# Side-chain preferences of a minibinder against a methyltransferase

The target was an S-adenosyl methyltransferase from Micromonosporaceae, possibly a single domain of the full protein. Its binding site was built mainly from helices and loops, with aliphatic and aromatic side chains lying among polar and charged groups.

Target sequence: MTDHSGVSFPGMANADTDPAGRPSSARIYDALLGGNHNFAADREAAQHLLAAIPGAGEMARANRAFLNRAVQFLLDRGVHQFLDIGSGIPTVGNVHEIAQRRIPDARVVYVDIDPVAVAHSNDILKDNPWAVAVQADMRFPEAILDHPGVRRLLDLGEPVGLLLVAMLHFVPDDDAYPAVERLRAALPPGSYIVISHGVSDTPSDAALDKVTALYRRTDVSTAHGRDRESILRFFGDADLVPPGLVWVHEWPDPADGDPHGMAVVAAVGRITPPS

The starting design was a 68-residue minibinder with three helices: SDDEEDPGETEEERKERIVLRFLLRLVRTLAARIEGPTEEERKNVEELLEDLREDPDLRAWMLSLFFR

Predicted starting complex, target first:
Amino acid sequence: MTDHSGVSFPGMANADTDPAGRPSSARIYDALLGGNHNFAADREAAQHLLAAIPGAGEMARANRAFLNRAVQFLLDRGVHQFLDIGSGIPTVGNVHEIAQRRIPDARVVYVDIDPVAVAHSNDILKDNPWAVAVQADMRFPEAILDHPGVRRLLDLGEPVGLLLVAMLHFVPDDDAYPAVERLRAALPPGSYIVISHGVSDTPSDAALDKVTALYRRTDVSTAHGRDRESILRFFGDADLVPPGLVWVHEWPDPADGDPHGMAVVAAVGRITPPS
Amino acid sequence: SDDEEDPGETEEERKERIVLRFLLRLVRTLAARIEGPTEEERKNVEELLEDLREDPDLRAWMLSLFFR
């Protein structure tokens, strides 16, 4: 949040400004890691740093393009309601724009644990009666399903697109698998679950353990590696839409060639009646 | 040398070097937040820094954590 740039960010605390300094490298990296020892200027600089990393735009574009293709696919199948979990840093989530271009009253609930992301999203959505952002922690799925914004905007008796794009790697197995199972169970047949996830098939378990331990030791959001089998487990009994779990840019149409530098896989599953 | 001072480097090598520098800095920033690190923790950080230099899949995976 800034107080002199001509840009207003409602909901931000006034203490978020460093009156005596400019961004510092240590605080910029603290902001990238989700830490609490940074100011608004450091967070802004962190975004600029990310934008400058080679390949960063490609990964972001690939995830966004996948999200667009998945939402279009779901719209084609009569899904007009979306629950988008883990929007992250406050960038435009885009689901409402994609869906509402075709179905003007398509319903979208964005869920994020970060109240700053939620406040920013709701400022963007203030004139949109069919979309809202809510603060909730997906490790507690009942808080999502019972949230007043979810209950008022979505009809969970009708098909829903559950979107878990590029966020499950921040949720440990003991929380992630039960939470996703509960969210799937809340949705009627004809709903879909959409996942993109960084895949850790090639780095050694020892290297991944060191990353996890380092994150855990520092009180930032812990990153968790998962191989393809572990990612597929999130789908439970859902029927995978062909081609199944593939590199993010290959869904739904497989492509030839080396995905060189791509570390993200994606899949879409259709929720079916209980067996 | 950094971006401007490595004239024998291909463009792909330059891009990989920039990504590596970012990830090494990220890991060092995390490590600096550990109060009273044990000898084993210091060793694990040193090994992780070397893993990052040697493992492009680890680099790609860590980079994926930042982009939606």

Binder helix 1 ran from target P54 past Y29 and L33 to L214 and T218. Helix 2 met target K210, V211 and R217, helix 3 lay against the target stretch around P203, and the tail reached target A60 and N63.

All structures and shifts in binding described here came from computation, and none from measurement. Each step made one swap in the baseline, meaning the best design up to that point, and was compared with it.

## 1. L30->Y

The swap L30->Y, in binder helix 1, ranked lower than the starting design. Leucine had nestled among target L33, L214, Y215 and T218, whereas the tyrosine variant could not be placed reliably. A larger, hydroxyl-bearing ring may have fitted this mostly nonpolar patch poorly, and leucine was kept.

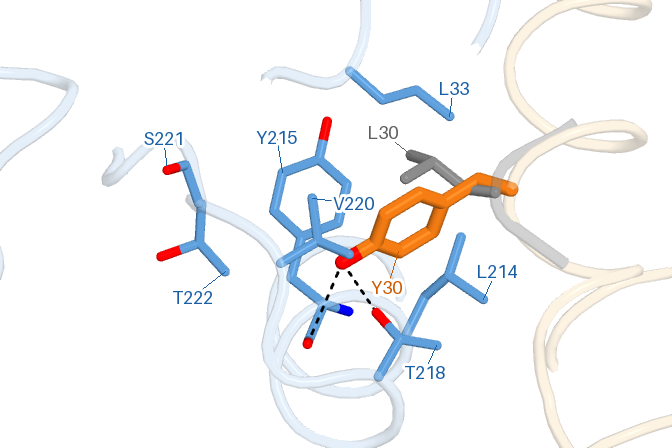
L30->Y beside target L33, L214, Y215 and T218, with the old side chain gray, the new one orange and target residues blue. In every panel, a dashed line is a polar contact in that particular model; a bond that most other predictions lack is treated as absent in the text.

## 2. D57->N

In helix 3, D57->N scored about level with the baseline. Aspartate had rested against target T202 and P203, and asparagine retained only T202. The two side chains are similar in shape, so the charge appeared to matter little here. The swap was not carried forward.

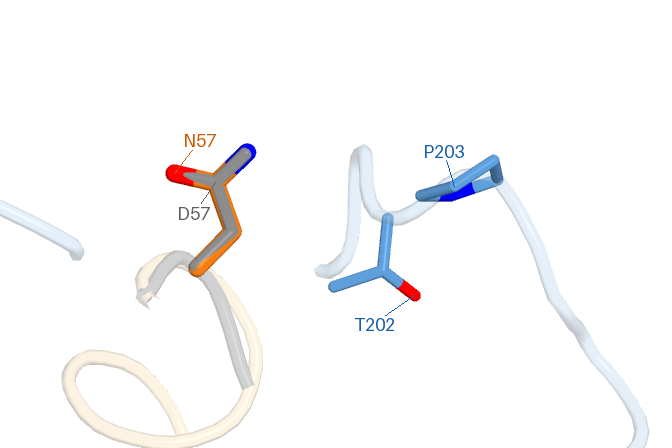
D57->N with target T202 and P203.

## 3. D55->Y

D55->Y, in the loop before helix 3, was predicted to weaken binding greatly. Aspartate had only grazed target P203 and S204, and the variant gave no dependable model of the complex, so the contacts did not explain the loss. Aspartate, which often stabilizes turns, may have helped shape the loop, and it stayed.

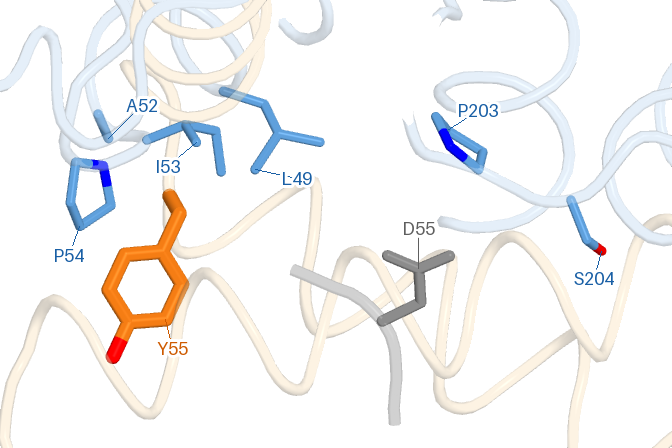
D55->Y overlaid on the baseline pose, with target I53, P54, P203 and S204.

## 4. L26->H

With L26->H in helix 1, the modelled interaction became much stronger. Leucine had pressed against target Y29 and L33, while histidine formed hydrogen bonds to target Y29 and Y215. Elsewhere, binder F67 gained contact with target V264. The imidazole ring probably suited this spot because it could fill space while offering polar partners to the tyrosines, which leucine cannot do. This variant became the baseline.

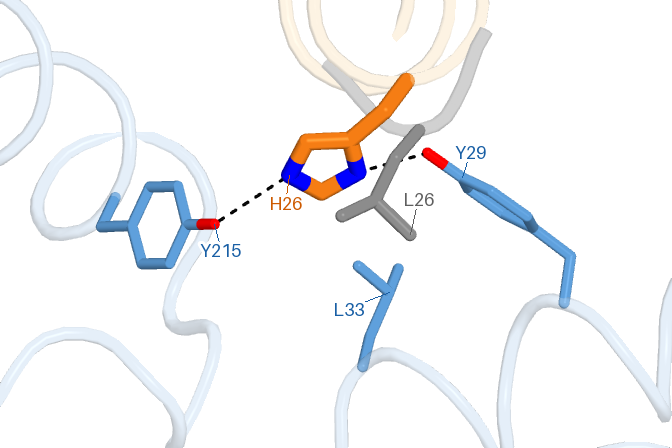
L26->H among target Y29, L33 and Y215.

## 5. L30->M

L30->M scored far below the new baseline and was dropped. Methionine still touched target L214 and T218 but lost leucine's contacts with L33 and Y215. Hydrophobicity alone seemed insufficient: branched leucine probably filled this patch in a way that neither a flexible, unbranched chain nor the earlier aromatic ring could match.

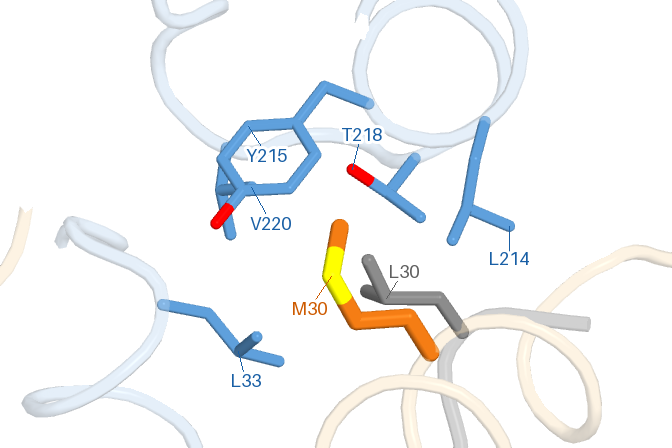
L30->M with target L33, L214, Y215 and T218.

## 6. L48->E

In helix 2, L48->E was expected to reduce affinity sharply. Leucine had lain against target K210 and V211, and no trustworthy arrangement emerged for glutamate. Although the nearby lysine might seem to invite an acid, its long hydrocarbon stem and the adjacent valine plausibly favored a nonpolar partner. Leucine remained.

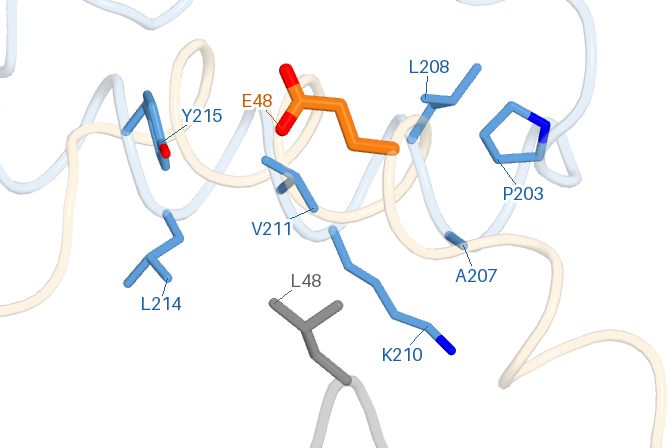
L48->E superimposed on the baseline pose, with target A207, K210, V211 and L214.

## 7. R68->P

Swapping the binder's terminal residue, R68->P, gave a design that ranked far lower and was set aside. In the baseline, arginine leaned on target F170; with proline, the binding geometry was uncertain. Proline's short ring may have removed both the reach and the flexibility that the tail needed.

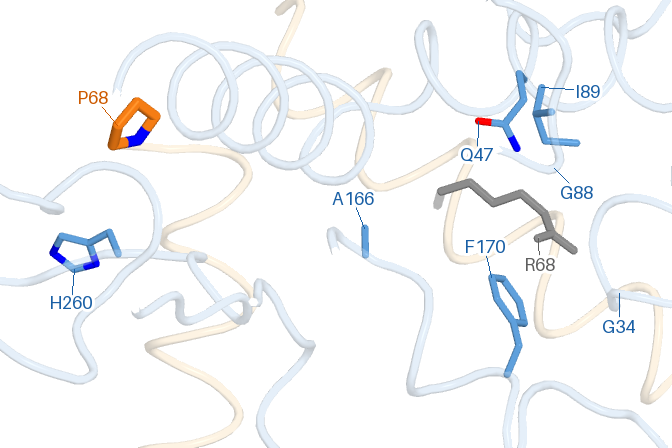
R68->P laid onto the baseline pose, with target G88, A166 and F170.

## 8. L30->Y

L30->Y, now made alongside binder H26, was predicted to weaken binding severely. Leucine had still contacted target L33, L214, Y215 and T218, and tyrosine again yielded no reliable complex. The histidine one turn away had apparently not made the site more accommodating, so L30 was retained.

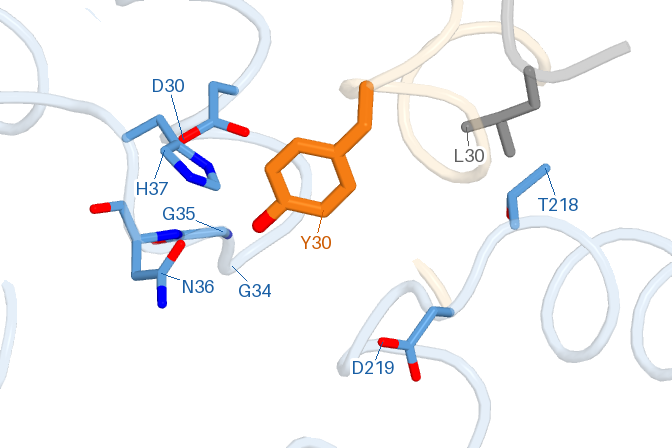
L30->Y overlaid on the baseline pose, with target G34, H37, T218 and D219.

## 9. L63->P

The modelled interaction grew much weaker with L63->P in helix 3. Leucine had covered target G55, A56 and M59, while the variant's placement was doubtful. Proline lacks the backbone hydrogen used in helical bonding, so it may have distorted the helix as well as removing that packing. The baseline stood.

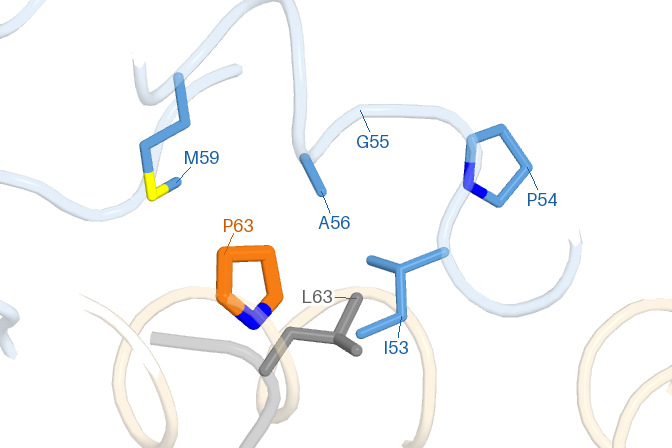
L63->P near target G55, A56 and M59.

## 10. V19->D

V19->D, in helix 1, was expected to enhance affinity. Valine had sat against target P54, whereas aspartate made a hydrogen bond to the backbone of target G55. That glycine lies near the start of a helix, where exposed amide groups often favor a carboxylate. Binder K15 also gained a salt bridge to target E58, and the backbone of binder L65 bonded to target H169; either may have contributed. D19 joined H26 in the baseline.

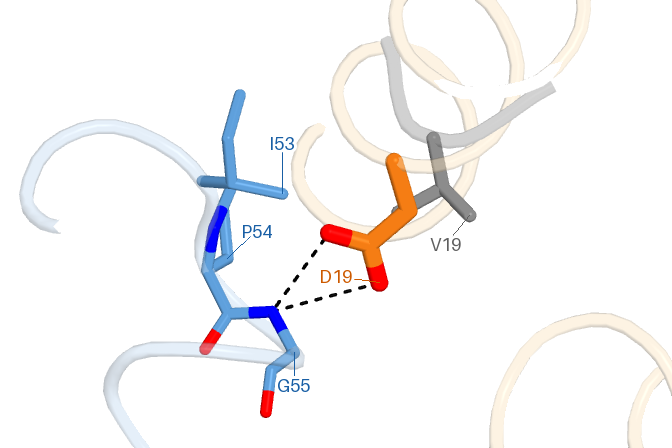
V19->D with target I53, P54 and G55.

## 11. L48->R

L48->R ranked far below the updated baseline and was discarded. Leucine had packed with target K210 and V211, but the arginine variant could not be positioned with confidence. Repulsion from the lysine was possible, although glutamate's poor result suggested a shared cause, the loss of a fitted nonpolar side chain.

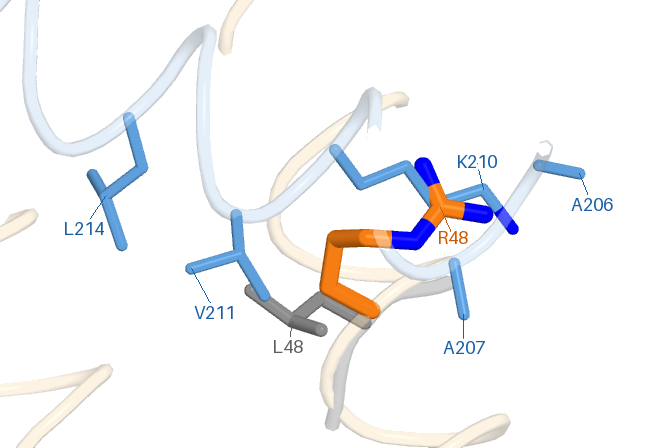
L48->R superimposed on the baseline pose, with target A207, K210 and V211.

## 12. L48->G

Removing the same side chain through L48->G was expected to reduce affinity substantially. Glycine scarcely reached target K210 and lost V211. Binder I34, L65 and R68 also lost interactions with target T218, H169 and D112, respectively. Since no charge was introduced, this supported a need for leucine's packing, though glycine may also have loosened the helix. L48 stayed.

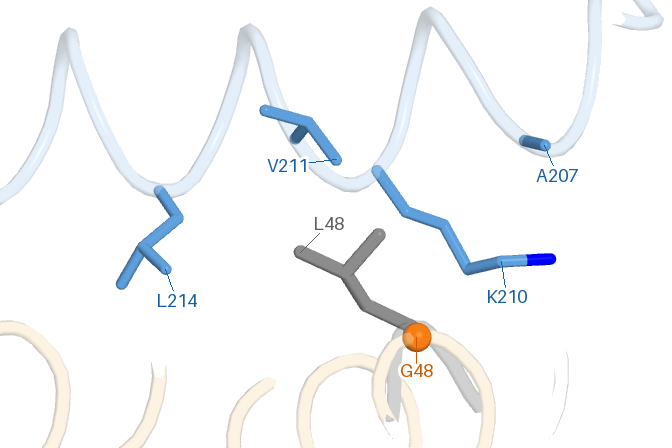
L48->G beside target A207, K210, V211 and L214.

## 13. W61->F

In helix 3, W61->F left predicted binding essentially unchanged. Phenylalanine preserved contacts with target S200, P203, L208 and G225 and exchanged V211 for V199, while binder L65 lost its backbone bond to target H169. The smaller aromatic ring seemed adequate for this surface, but the baseline kept tryptophan.

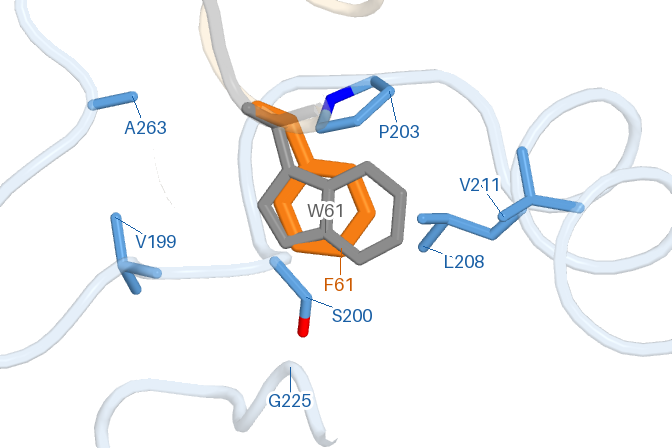
W61->F among target V199, S200, P203, L208 and V211.

## 14. F67->V

The tail swap F67->V ranked alongside the baseline and was not adopted. Valine kept target A60 and N63 and added M59, giving up A166, V264 and a backbone bond to H169. Other contacts shifted too: binder R68, for example, lost its salt bridge to target D112 but bonded through its backbone to target N63. Gains and losses may have roughly cancelled.

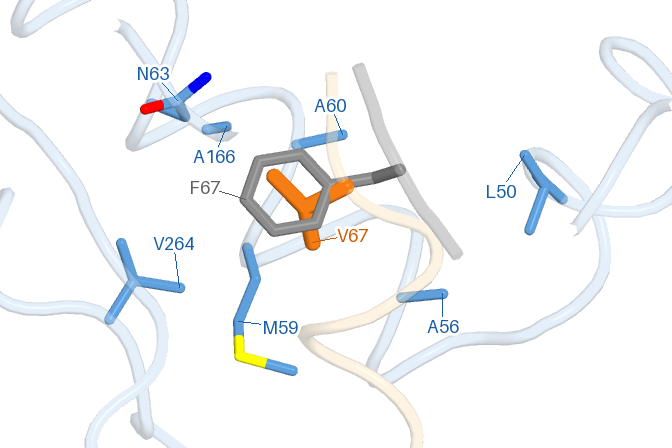
F67->V with target M59, A60, N63, A166 and V264.

## 15. L65->R

L65->R, in helix 3, scored far below the baseline. Leucine had touched target A223 while its backbone bonded to target H169, and the variant produced no convincing bound arrangement. A long, charged side chain was perhaps hard to house where the two chains approached so closely. Leucine was kept.

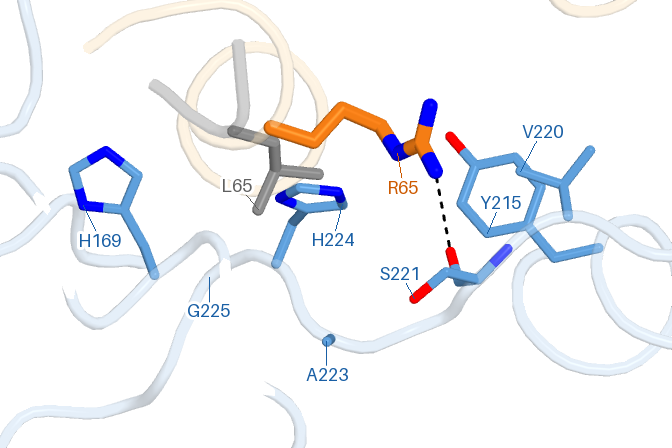
L65->R near target H169, Y215 and A223.

## 16. D19->F

With D19->F, the modelled interaction weakened greatly. Phenylalanine gave up the hydrogen bond to the target G55 backbone and merely brushed target I53 and P54, while several distant contacts rearranged. Together with valine's lower rank, this suggested that the position benefited from a hydrogen-bond acceptor more than from nonpolar bulk. Aspartate remained.

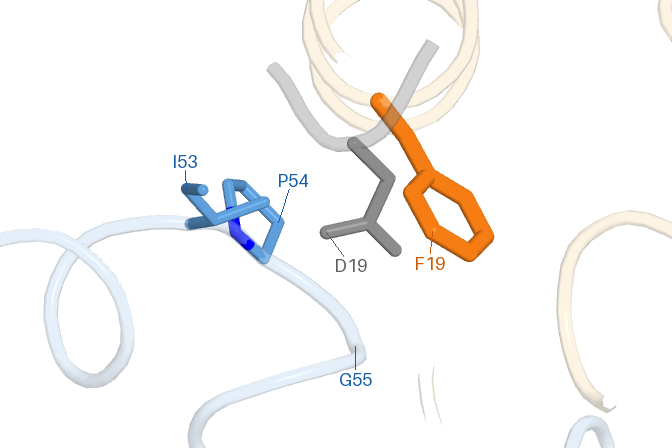
D19->F beside target I53, P54 and G55.

## 17. I18->F

I18->F, in helix 1, made no appreciable difference to expected affinity. Both side chains rested on target P54, although binder W61 lost contact with target G225 and binder F67 with target A60. The larger ring seemed to add nothing useful, and isoleucine was retained.

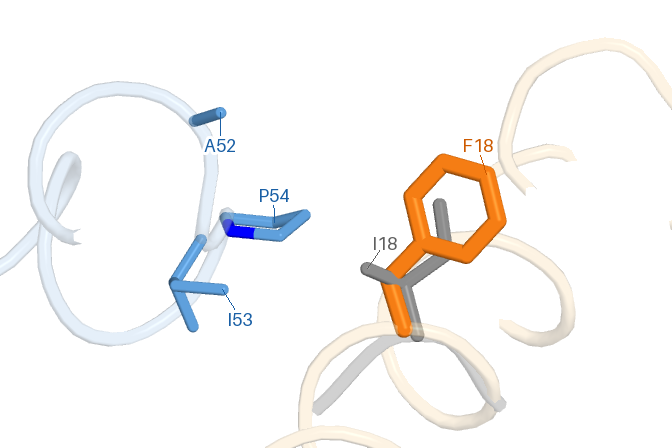
I18->F with target A52, I53 and P54.

## The resulting design and the target's preferences

The best design overall carried L26->H and V19->D, ranked far higher than the start, and had a confidently predicted interface.

Final sequence: SDDEEDPGETEEERKERIDLRFLLRHVRTLAARIEGPTEEERKNVEELLEDLREDPDLRAWMLSLFFR

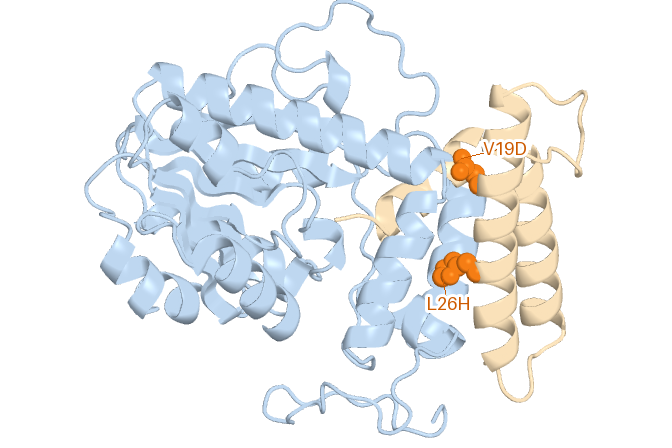
The whole final complex, with the target pale blue, the binder pale orange and the changed side chains, D19 and H26, as orange spheres.

The predictions favored a binder that combined fitted nonpolar packing with well-placed polar groups. At binder position 26 they preferred histidine, which in the final model bonded to target Y215 and touched L33. At position 19 they preferred aspartate, facing the target G55 backbone. Leucine was favored at binder position 30 against target L214 and Y215, at 48 against K210 and V211, at 63 against G55 and M59, and at 65 beside A223. Binder D55 and R68 also appeared worth keeping, though each was compared with only one alternative. The acidic residues of helix 2 paired with target K210 and R217, but their contribution was not tested.

The models tolerated phenylalanine at binder positions 18 and 61, asparagine at 57 and valine at 67. They argued against valine or phenylalanine at 19, tyrosine or methionine at 30, charge or glycine at 48, tyrosine at 55, arginine at 65, and proline at 63 or 68.